# Design review: an antibody Fv against an Enterococcus PTS IIA component

The target was the IIA component of a mannose/fructose/sorbose family PTS system from Enterococcus.

Target sequence: MNFLLISHGPMAEAAVISAEMIMGKQENVRTLSVTYDTTLESMEKAISEVYEYFGSHDLMIFCDILGGTPSNASLRFKARKPSVEVVTGFNLPVLIEAFMAKNLPAPELLEIVKIAYSKGQTILETPPAVETTETMDL

Starting Fv, with VH and VL each numbered sequentially: VH: QVQLVQSGAEVKKPGASVKVSCKASGYTFTDSFIHWVRQAPGQGLEWMGWILILYGKTNYAQKFQGRVTMTRDTSISTAYMELSRLRSDDTAVYYCARSAYEIGVIIEQYLDYWGQGTLVTVSS VL: DIQMTQSPSSLSASVGDRVTITCRASQSIGSNLNWYQQKPGKAPKLLIYAASNLASGVPSRFSGSGSGTDFTLTISSLQPEDFATYYCQQSFQLPLTFGQGTKVEIK

This is the structural model for those sequences.
Amino acid sequence: MNFLLISHGPMAEAAVISAEMIMGKQENVRTLSVTYDTTLESMEKAISEVYEYFGSHDLMIFCDILGGTPSNASLRFKARKPSVEVVTGFNLPVLIEAFMAKNLPAPELLEIVKIAYSKGQTILETPPAVETTETMDL
Amino acid sequence: QVQLVQSGAEVKKPGASVKVSCKASGYTFTDSFIHWVRQAPGQGLEWMGWILILYGKTNYAQKFQGRVTMTRDTSISTAYMELSRLRSDDTAVYYCARSAYEIGVIIEQYLDYWGQGTLVTVSS
Amino acid sequence: DIQMTQSPSSLSASVGDRVTITCRASQSIGSNLNWYQQKPGKAPKLLIYAASNLASGVPSRFSGSGSGTDFTLTISSLQPEDFATYYCQQSFQLPLTFGQGTKVEIK
């Protein structure tokens, strides 16, 4: 599985950099940013170019927010290339799990991503918080 | 009850390989790392590596890189450690031990349950 | 690699004594320090995780403290079943590394 992250501004690129601090360099990942000049058509074209870069197969797209240009363009592209997966919402837990699960079948990978998003957002109280290690060498 | 049950003691000649099994029960096997830790006679504990059961991802201590292979079979809740090109200083008790894994969470690597140990003796 | 150094290597004590074992990391590991007990011929058993958290089923006479580089395991009143070897282990980074052990013997 190859990954494309799309966000308004630099959020997607920064998130990949953060994940790479924990996991090491990821070669199967690309990012796109919405800028003030981005249109629905220009974004869909950029997505198509990334799809071709990855050999025109095995693509999962993460979009920053449901209903924004990233998700709308990605959904239009999926309508022509139904094997492409499109997910809205991502954070560091989602990326870490998705990049580890890249060799799993798409249905299993989608389920893991949903769990990672839900579990990765926790309201901490006075049972103990999860302690952070500097590296897991994942 | 969480349990890790290991295969029996083995006697090997130098240059051979050994494969130790570790059967887990009493918890969801894919919610774990399995670590392998050895202890030479009268010595301390030496971490060999882990396998992340859900993904089959491994991390080996550099000392064992190229000689150790850690695998698992999720259908029978069993982890394996294979050590090749054995030499006399590989004589030790080999333990499997569990640490927790949870999707989307970083959990400290503490070894909360241990197998009973497997004695591997390497002699000519 | 993070080197873990325990003190003392061995000690003799009587039932009822307060016992203190120290562990020093070669670099700061935060609170990522665990303690294990091992009896002869047996597997290690987790006592303390994250420097100070008591593992399930471990008696309250065991306690852990410290952060950064210096850590302590304390047994407030030594019992006959506490004569064993104790190991610290850092979980801050791979490879996981253990201290050399501290043997607690009957006086």

All structures and effects on binding described here came from a computational prediction of the interface, and none was measured.

## Mutant 1

VH Y55->P + VH I103->V + VH G104->K + VL S31->L was predicted to bind far worse than the starting design, which remained the parent. In that design, VH Y55 in CDR-H2 hydrogen-bonded to target E97 and lay against target M100, A101, L104 and I112. In CDR-H3, VH I103 nestled among target E97, I112, I115 and A116, while the VH G104 backbone also bonded to E97. VL S31 had no stable contact.

The mutant could not be placed reliably on the target. Removing the tyrosine and crowding the glycine site were plausible causes, but no change was tested separately.

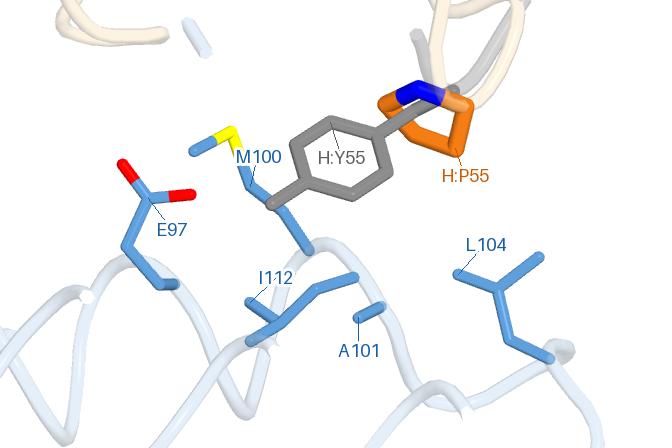
VH Y55->P, with the mutant laid onto the parent's pose, showing the old side chain in gray, the new one in orange, and target E97, M100, A101, L104 and I112 in blue. The close-ups each come from a single predicted structure, whose polar contacts are dashed; a bond that most other predictions lack is treated as absent in the text.

## Mutant 2

On its own, VH I106->F was predicted to be strongly deleterious, and the parent was kept. This CDR-H3 isoleucine had only grazed E131 in the target's C-terminal tail, and with phenylalanine no trustworthy binding arrangement emerged. The larger, rigid ring may have fitted the starting pose poorly, although so slight a contact explained little.

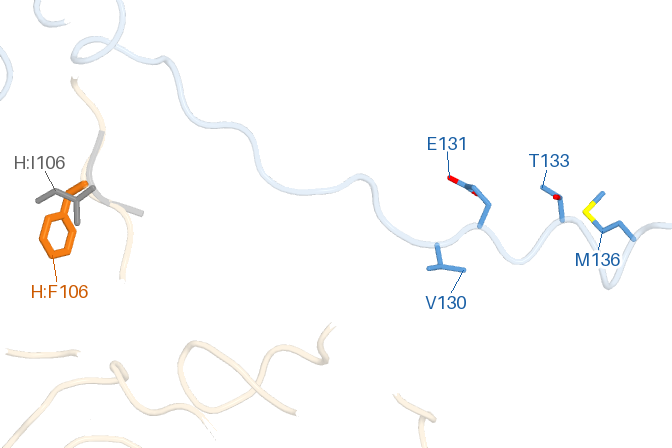
VH I106->F beside target V130, E131, T133 and M136.

## Mutant 3

Predicted affinity rose with VH K57->A + VH Y101->H + VH I106->F + VL L94->M, and this mutant became the parent. The pose shifted. VH K57 and VL L94 had rested on the target's tail, at L138 and D137 respectively. Now VH A57 brushed target M100, and VL M94 had no steady partner. VH H101 kept the hydrogen bond that tyrosine had made to target E97, and VH F106 settled against target I22. VH L52 also gained packing on target M100, as did VH V105 on target K119.

Exchanging a presumably mobile tail for helical surface may have been the advantage. The phenylalanine that had failed alone was accommodated in this combination, but no single change could take the credit.

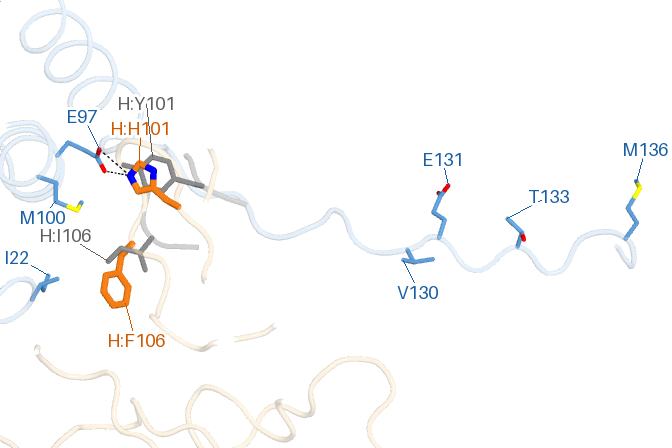
VH I106->F + VH Y101->H with target I22, E97, M100, V130, E131, T133 and M136.

## Mutant 4

The double reversion VH H101->Y + VH F106->I underperformed badly in silico and was dropped. The parent's histidine had bonded to target E97 and its phenylalanine had leaned on target I22, whereas the mutant had no dependable pose. VH A57 and VL M94 were therefore insufficient for the earlier gain, which needed at least one of the CDR-H3 changes.

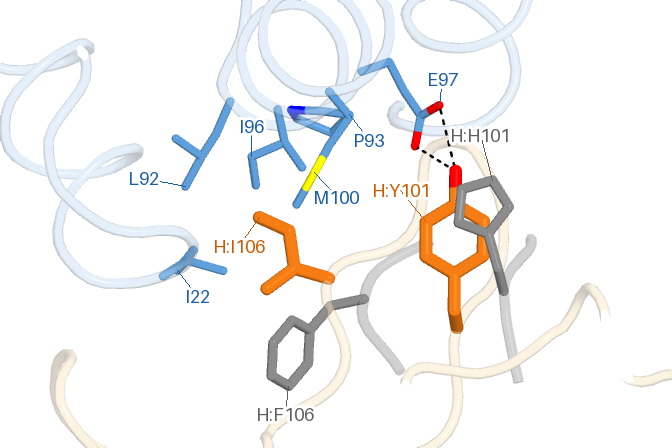
VH F106->I + VH H101->Y near target I22, L92, P93, I96, E97 and M100.

## Mutant 5

VH F33->Y + VH L52->F + VH I103->Y + VH G104->N was predicted to destabilize the complex severely, so the parent stood. VH F33 in CDR-H1 had lightly touched target M100, and VH L52 had packed against it. VH I103 and G104 had held their original contacts around target E97. Every replacement added bulk, which suggested overcrowding against the target's helices, but the mutant's placement was too uncertain to locate a clash.

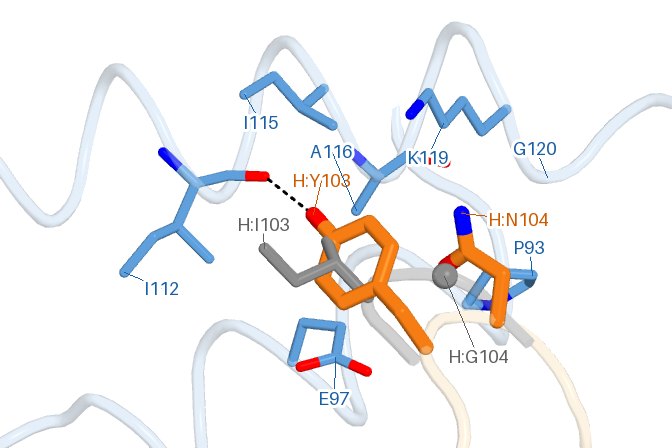
VH I103->Y + VH G104->N among target P93, E97, I112, I115, A116, K119 and G120.

## Mutant 6

VL A51->T + VL P95->K was predicted to be beneficial, and both changes were carried forward. Neither position, in CDR-L2 and CDR-L3 respectively, made a lasting target contact before or after. The neighbouring VL M94, however, gained packing on target I22 and a backbone-to-backbone hydrogen bond with it. Replacing the constrained proline may have let CDR-L3 adjust, though a contribution from the threonine could not be excluded.

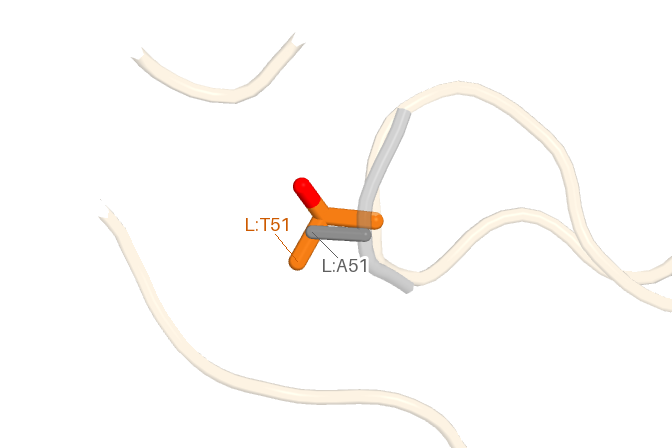
VL A51->T, with no target residue close enough to be drawn.

## Mutant 7

With VH H101->Y + VH E108->N + VL S91->W + VL F92->L, predicted affinity fell, and the parent was retained. VH Y101 preserved the bond to target E97 and added packing there, while VH position 108 stayed out of steady contact. In CDR-L3, VL W91 grazed target I22, where serine had made no stable contact, and VL L92 only skimmed target M21, on which phenylalanine had rested.

VL M94 lost its hold on target I22, and VH V105 its packing on target K119. New packing, including VH I107 on target M100 and VL Q93 on target M23, evidently did not compensate. The cost could not be assigned to one change.

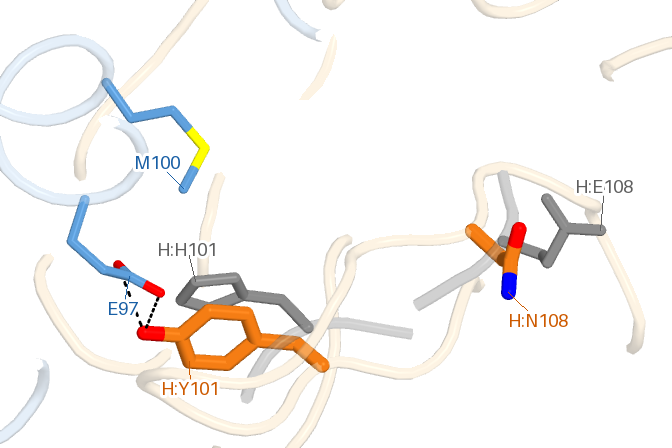
VH H101->Y + VH E108->N with target E97 and M100.

## Mutant 8

VH Y55->Q + VH A57->R + VH I103->P + VH V105->A was predicted to bind much worse and was discarded. In the parent, VH Y55 and I103 had covered the largely nonpolar surface around target E97, VH V105 had met target K119, and VH A57 had just reached target M100. No credible pose was found for the mutant. It probably lost too much hydrophobic packing, and proline may also have distorted CDR-H3.

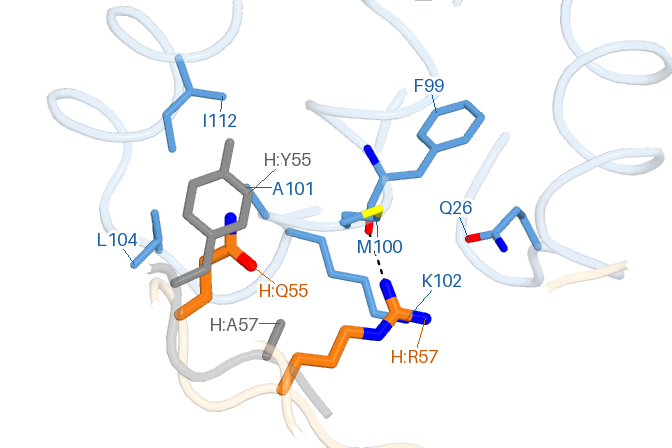
VH Y55->Q + VH A57->R beside target Q26, F99, M100, A101, K102, L104 and I112.

## Mutant 9

A steep fall in predicted affinity followed VH L52->E + VH Y55->F + VH A57->I + VH G104->N, leaving the parent in place. The changes put a charge where VH L52 had packed on target M100, enlarged VH A57 beside that methionine, and removed the VH Y55 hydroxyl. They also added a side chain where the VH G104 backbone had bonded to target E97. Any of these could have hurt, and the modelled complex was too doubtful to distinguish them.

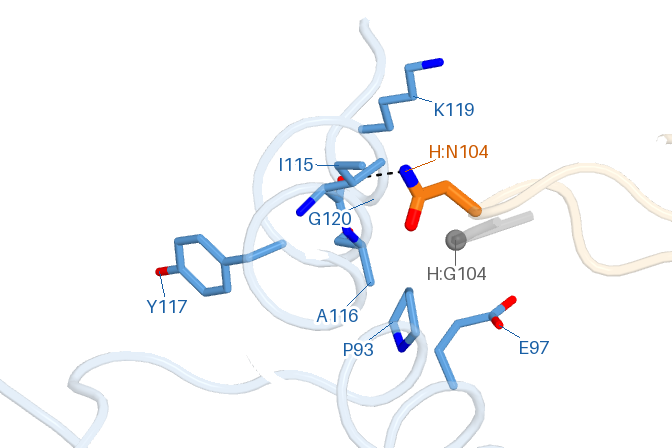
VH G104->N with target P93, E97, I115, A116, Y117, K119 and G120.

## Mutant 10

VH Y55->F + VH E102->L was predicted to be highly deleterious and was not adopted. VH F55 still lay against target L104 and I112, but lacked the tyrosine's bond to target E97 and its packing on target M100 and A101. VH E102 had formed a salt bridge with target K119, whereas leucine merely brushed E97.

Packing by VH L52 and V105 disappeared too, along with the VL M94 backbone bond, although VL Q93 gained contact with target M23 and G24. Both changes removed a polar partner of a charged target residue, and nonpolar surface was apparently a poor substitute.

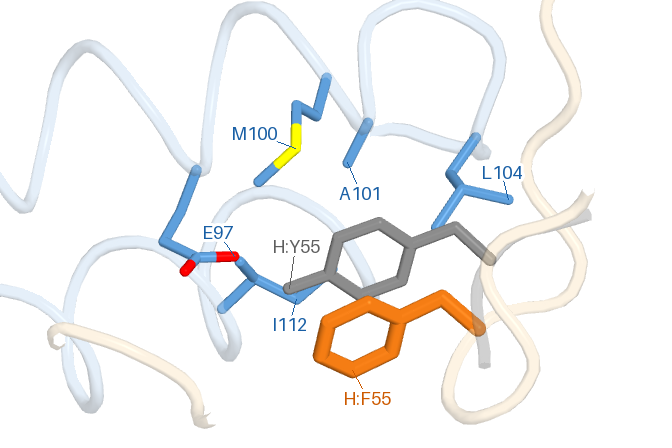
VH Y55->F against target E97, M100, A101, L104 and I112.

## Mutant 11

The single change VL S91->W outperformed the parent in silico and was carried forward. Like the serine, the tryptophan had no steady target contact. Nearby, VL Q93 gained a hydrogen bond to the backbone of target E20 and packing on target M23, while VH I107 came to rest on target M100. In exchange, VL M94 gave up its bond and packing with target I22, and VH V105 its packing on target K119.

The large ring probably acted indirectly, by repositioning CDR-L3 and the adjacent CDR-H3. Its benefit here also implicated the accompanying changes in mutant 7's decline.

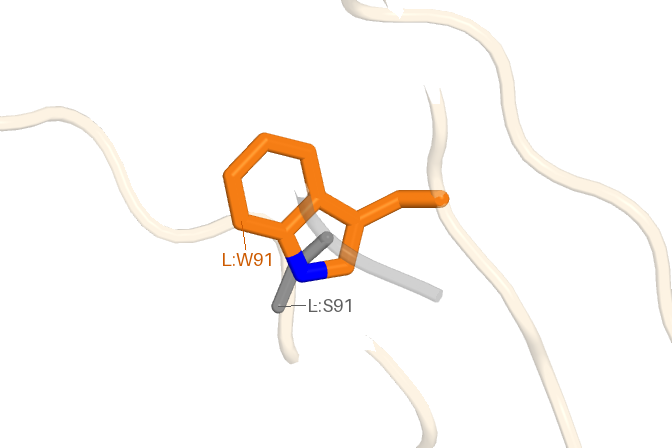
VL S91->W, with no target residue near enough to appear.

## Mutant 12

VH G104->A + VH I107->F was predicted to be roughly neutral, so the parent was unchanged. VH A104 kept the backbone bond to target E97 and added packing on target A116 and K119. VH F107 retained the contact with target M100 and extended to target I96. Elsewhere, VH W50, E102 and F106 gained packing on target M100, K119 and I22, respectively. A methyl group thus seemed to fit at VH position 104, at least in this pairing, but the extra contacts brought no clear predicted gain.

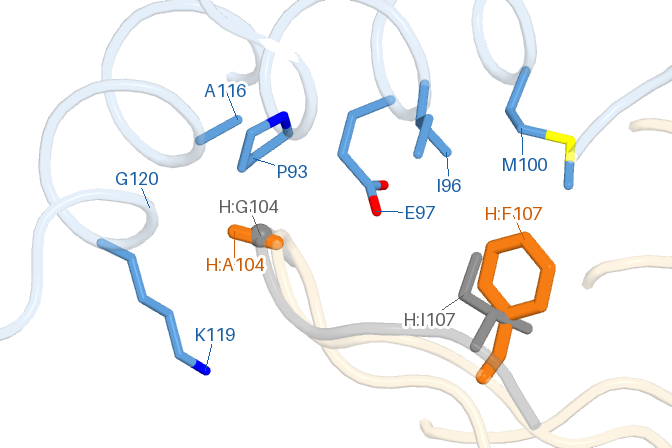
VH G104->A + VH I107->F among target P93, I96, E97, M100, A116, K119 and G120.

## Mutant 13

VH A57->S + VH I103->A + VH G104->E + VH I107->Y was predicted to destabilize the complex greatly and was set aside. VH S57 gained a bond to the backbone of target M100, and VH Y107 met target I96 instead of M100. However, VH A103 and E104 made no stable contact, forfeiting the isoleucine's packing and the backbone bond to target E97. Alanine was probably too short to fill the site, and glutamate may have been both crowded and repelled near E97.

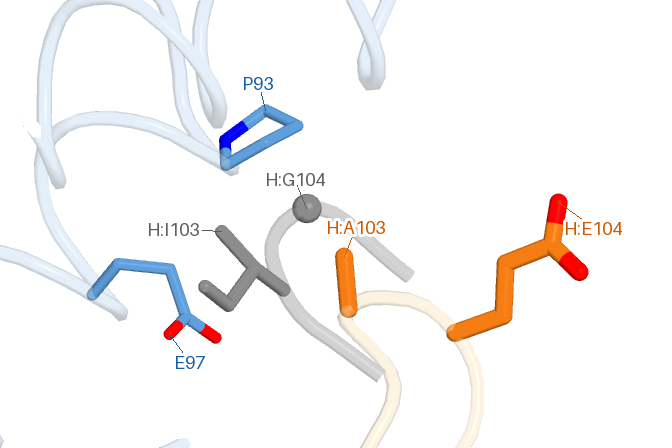
VH I103->A + VH G104->E near target P93 and E97, with the parent laid onto the new pose.

## Mutant 14

Predicted affinity dropped sharply with VH S32->T + VH H101->T + VH E102->Y + VH I107->F, and none of these changes was kept. VH position 32 had no steady contact in either design. VH T101 lost the bond to target E97, VH Y102 lost the glutamate's light touch on target E97 and K119, and VH F107 no longer engaged target M100. Because VH F107 had been tolerated in mutant 12, the changes at VH 101 and 102 were likelier causes, with threonine perhaps too short to reach E97.

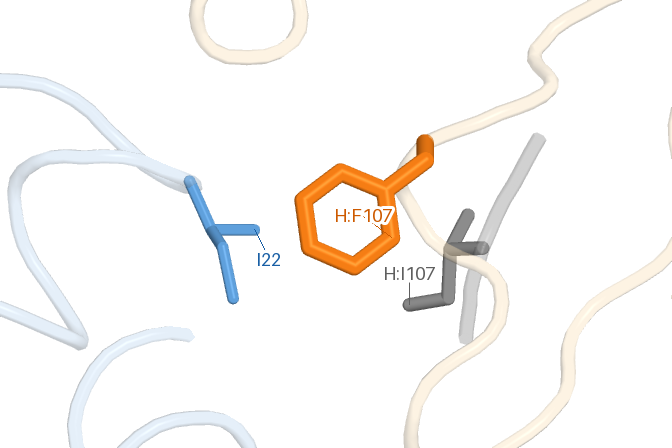
VH I107->F and target I22, with the parent laid onto the new pose.

## Mutant 15

VH Y55->H + VL M94->L was predicted to bind worse, and the parent stayed. VH H55 preserved packing on target M100, A101 and L104, but lost target I112 and the bond to target E97. VL L94 sat against target M23, where methionine had only grazed target I22 and M23. The shorter reach of histidine was the more plausible liability, although it was not isolated.

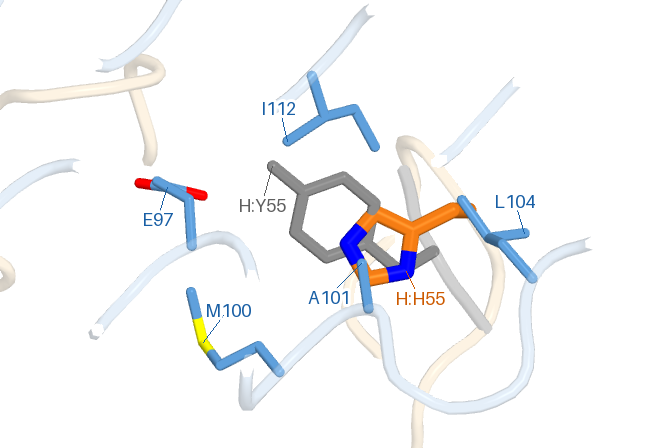
VH Y55->H beside target E97, M100, A101, L104 and I112.

## Mutant 16

VH Y55->E underperformed the parent by a wide margin in silico and was rejected. Glutamate still met target A101 and L104, but lost the bond to target E97 and the packing on target M100 and I112. VH I103 picked up contact with I112 without rescuing the result. This single change gave the clearest support for the tyrosine, probably because a carboxylate suited neither the nonpolar patch nor the acidic E97 beside it.

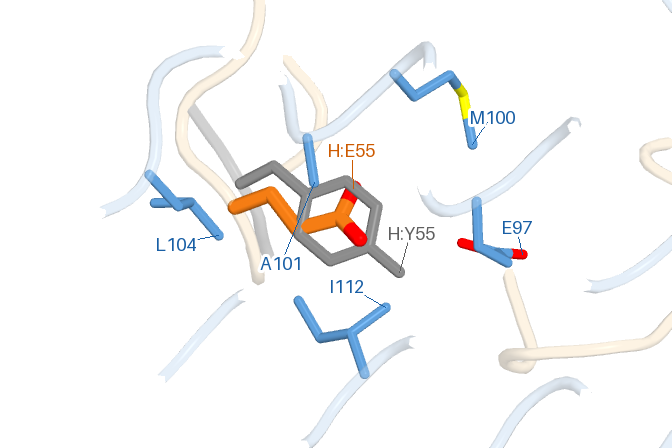
VH Y55->E with target E97, M100, A101, L104 and I112.

## The final design

Mutant 11 was the best overall, with a confidently modelled interface and far better predicted binding than the start. It carried VH K57->A + VH Y101->H + VH I106->F + VL A51->T + VL S91->W + VL L94->M + VL P95->K.

Final sequence: VH: QVQLVQSGAEVKKPGASVKVSCKASGYTFTDSFIHWVRQAPGQGLEWMGWILILYGATNYAQKFQGRVTMTRDTSISTAYMELSRLRSDDTAVYYCARSAHEIGVFIEQYLDYWGQGTLVTVSS VL: DIQMTQSPSSLSASVGDRVTITCRASQSIGSNLNWYQQKPGKAPKLLIYATSNLASGVPSRFSGSGSGTDFTLTISSLQPEDFATYYCQQWFQMKLTFGQGTKVEIK

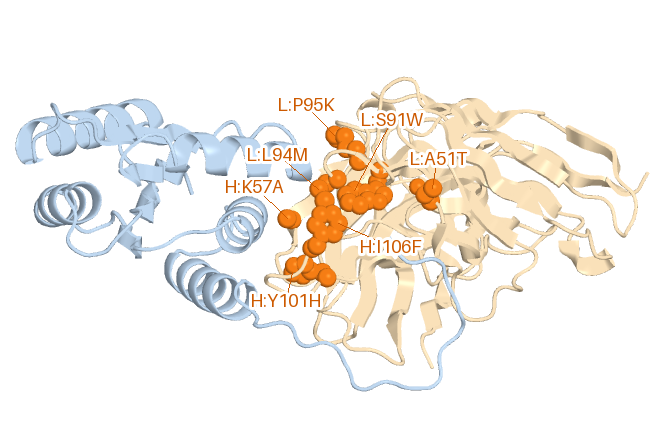
The whole final complex, with the target in pale blue, the binder in pale orange, and side chains that differ from the start as orange spheres.

## What the predictions favored

The predictions favored a binder that hydrogen-bonded to target E97 and covered the nonpolar helical surface around it. Tyrosine at VH 55 did both, and every mutant replacing it fared worse. Histidine at VH 101 and the backbone of a small residue at VH 104, glycine or possibly alanine, also bonded to E97. Aliphatic side chains supplied the surrounding packing, with VH I103 against target E97, I115 and A116, and VH L52 and I107 against target M100.

On the light chain, the polar VL Q93 engaged target E20, M23 and G24, apparently helped by a bulky tryptophan at VL 91. Positions without direct contacts could therefore matter, and so could context, since VH F106 was accommodated only alongside other changes.

The predictions argued most directly against an acid at VH 55. On the weaker evidence of combined changes, they also disfavored removing that tyrosine's hydroxyl, replacing VH H101 or I103, trading VH E102 for a hydrophobic residue, and placing a side chain larger than alanine at VH 104.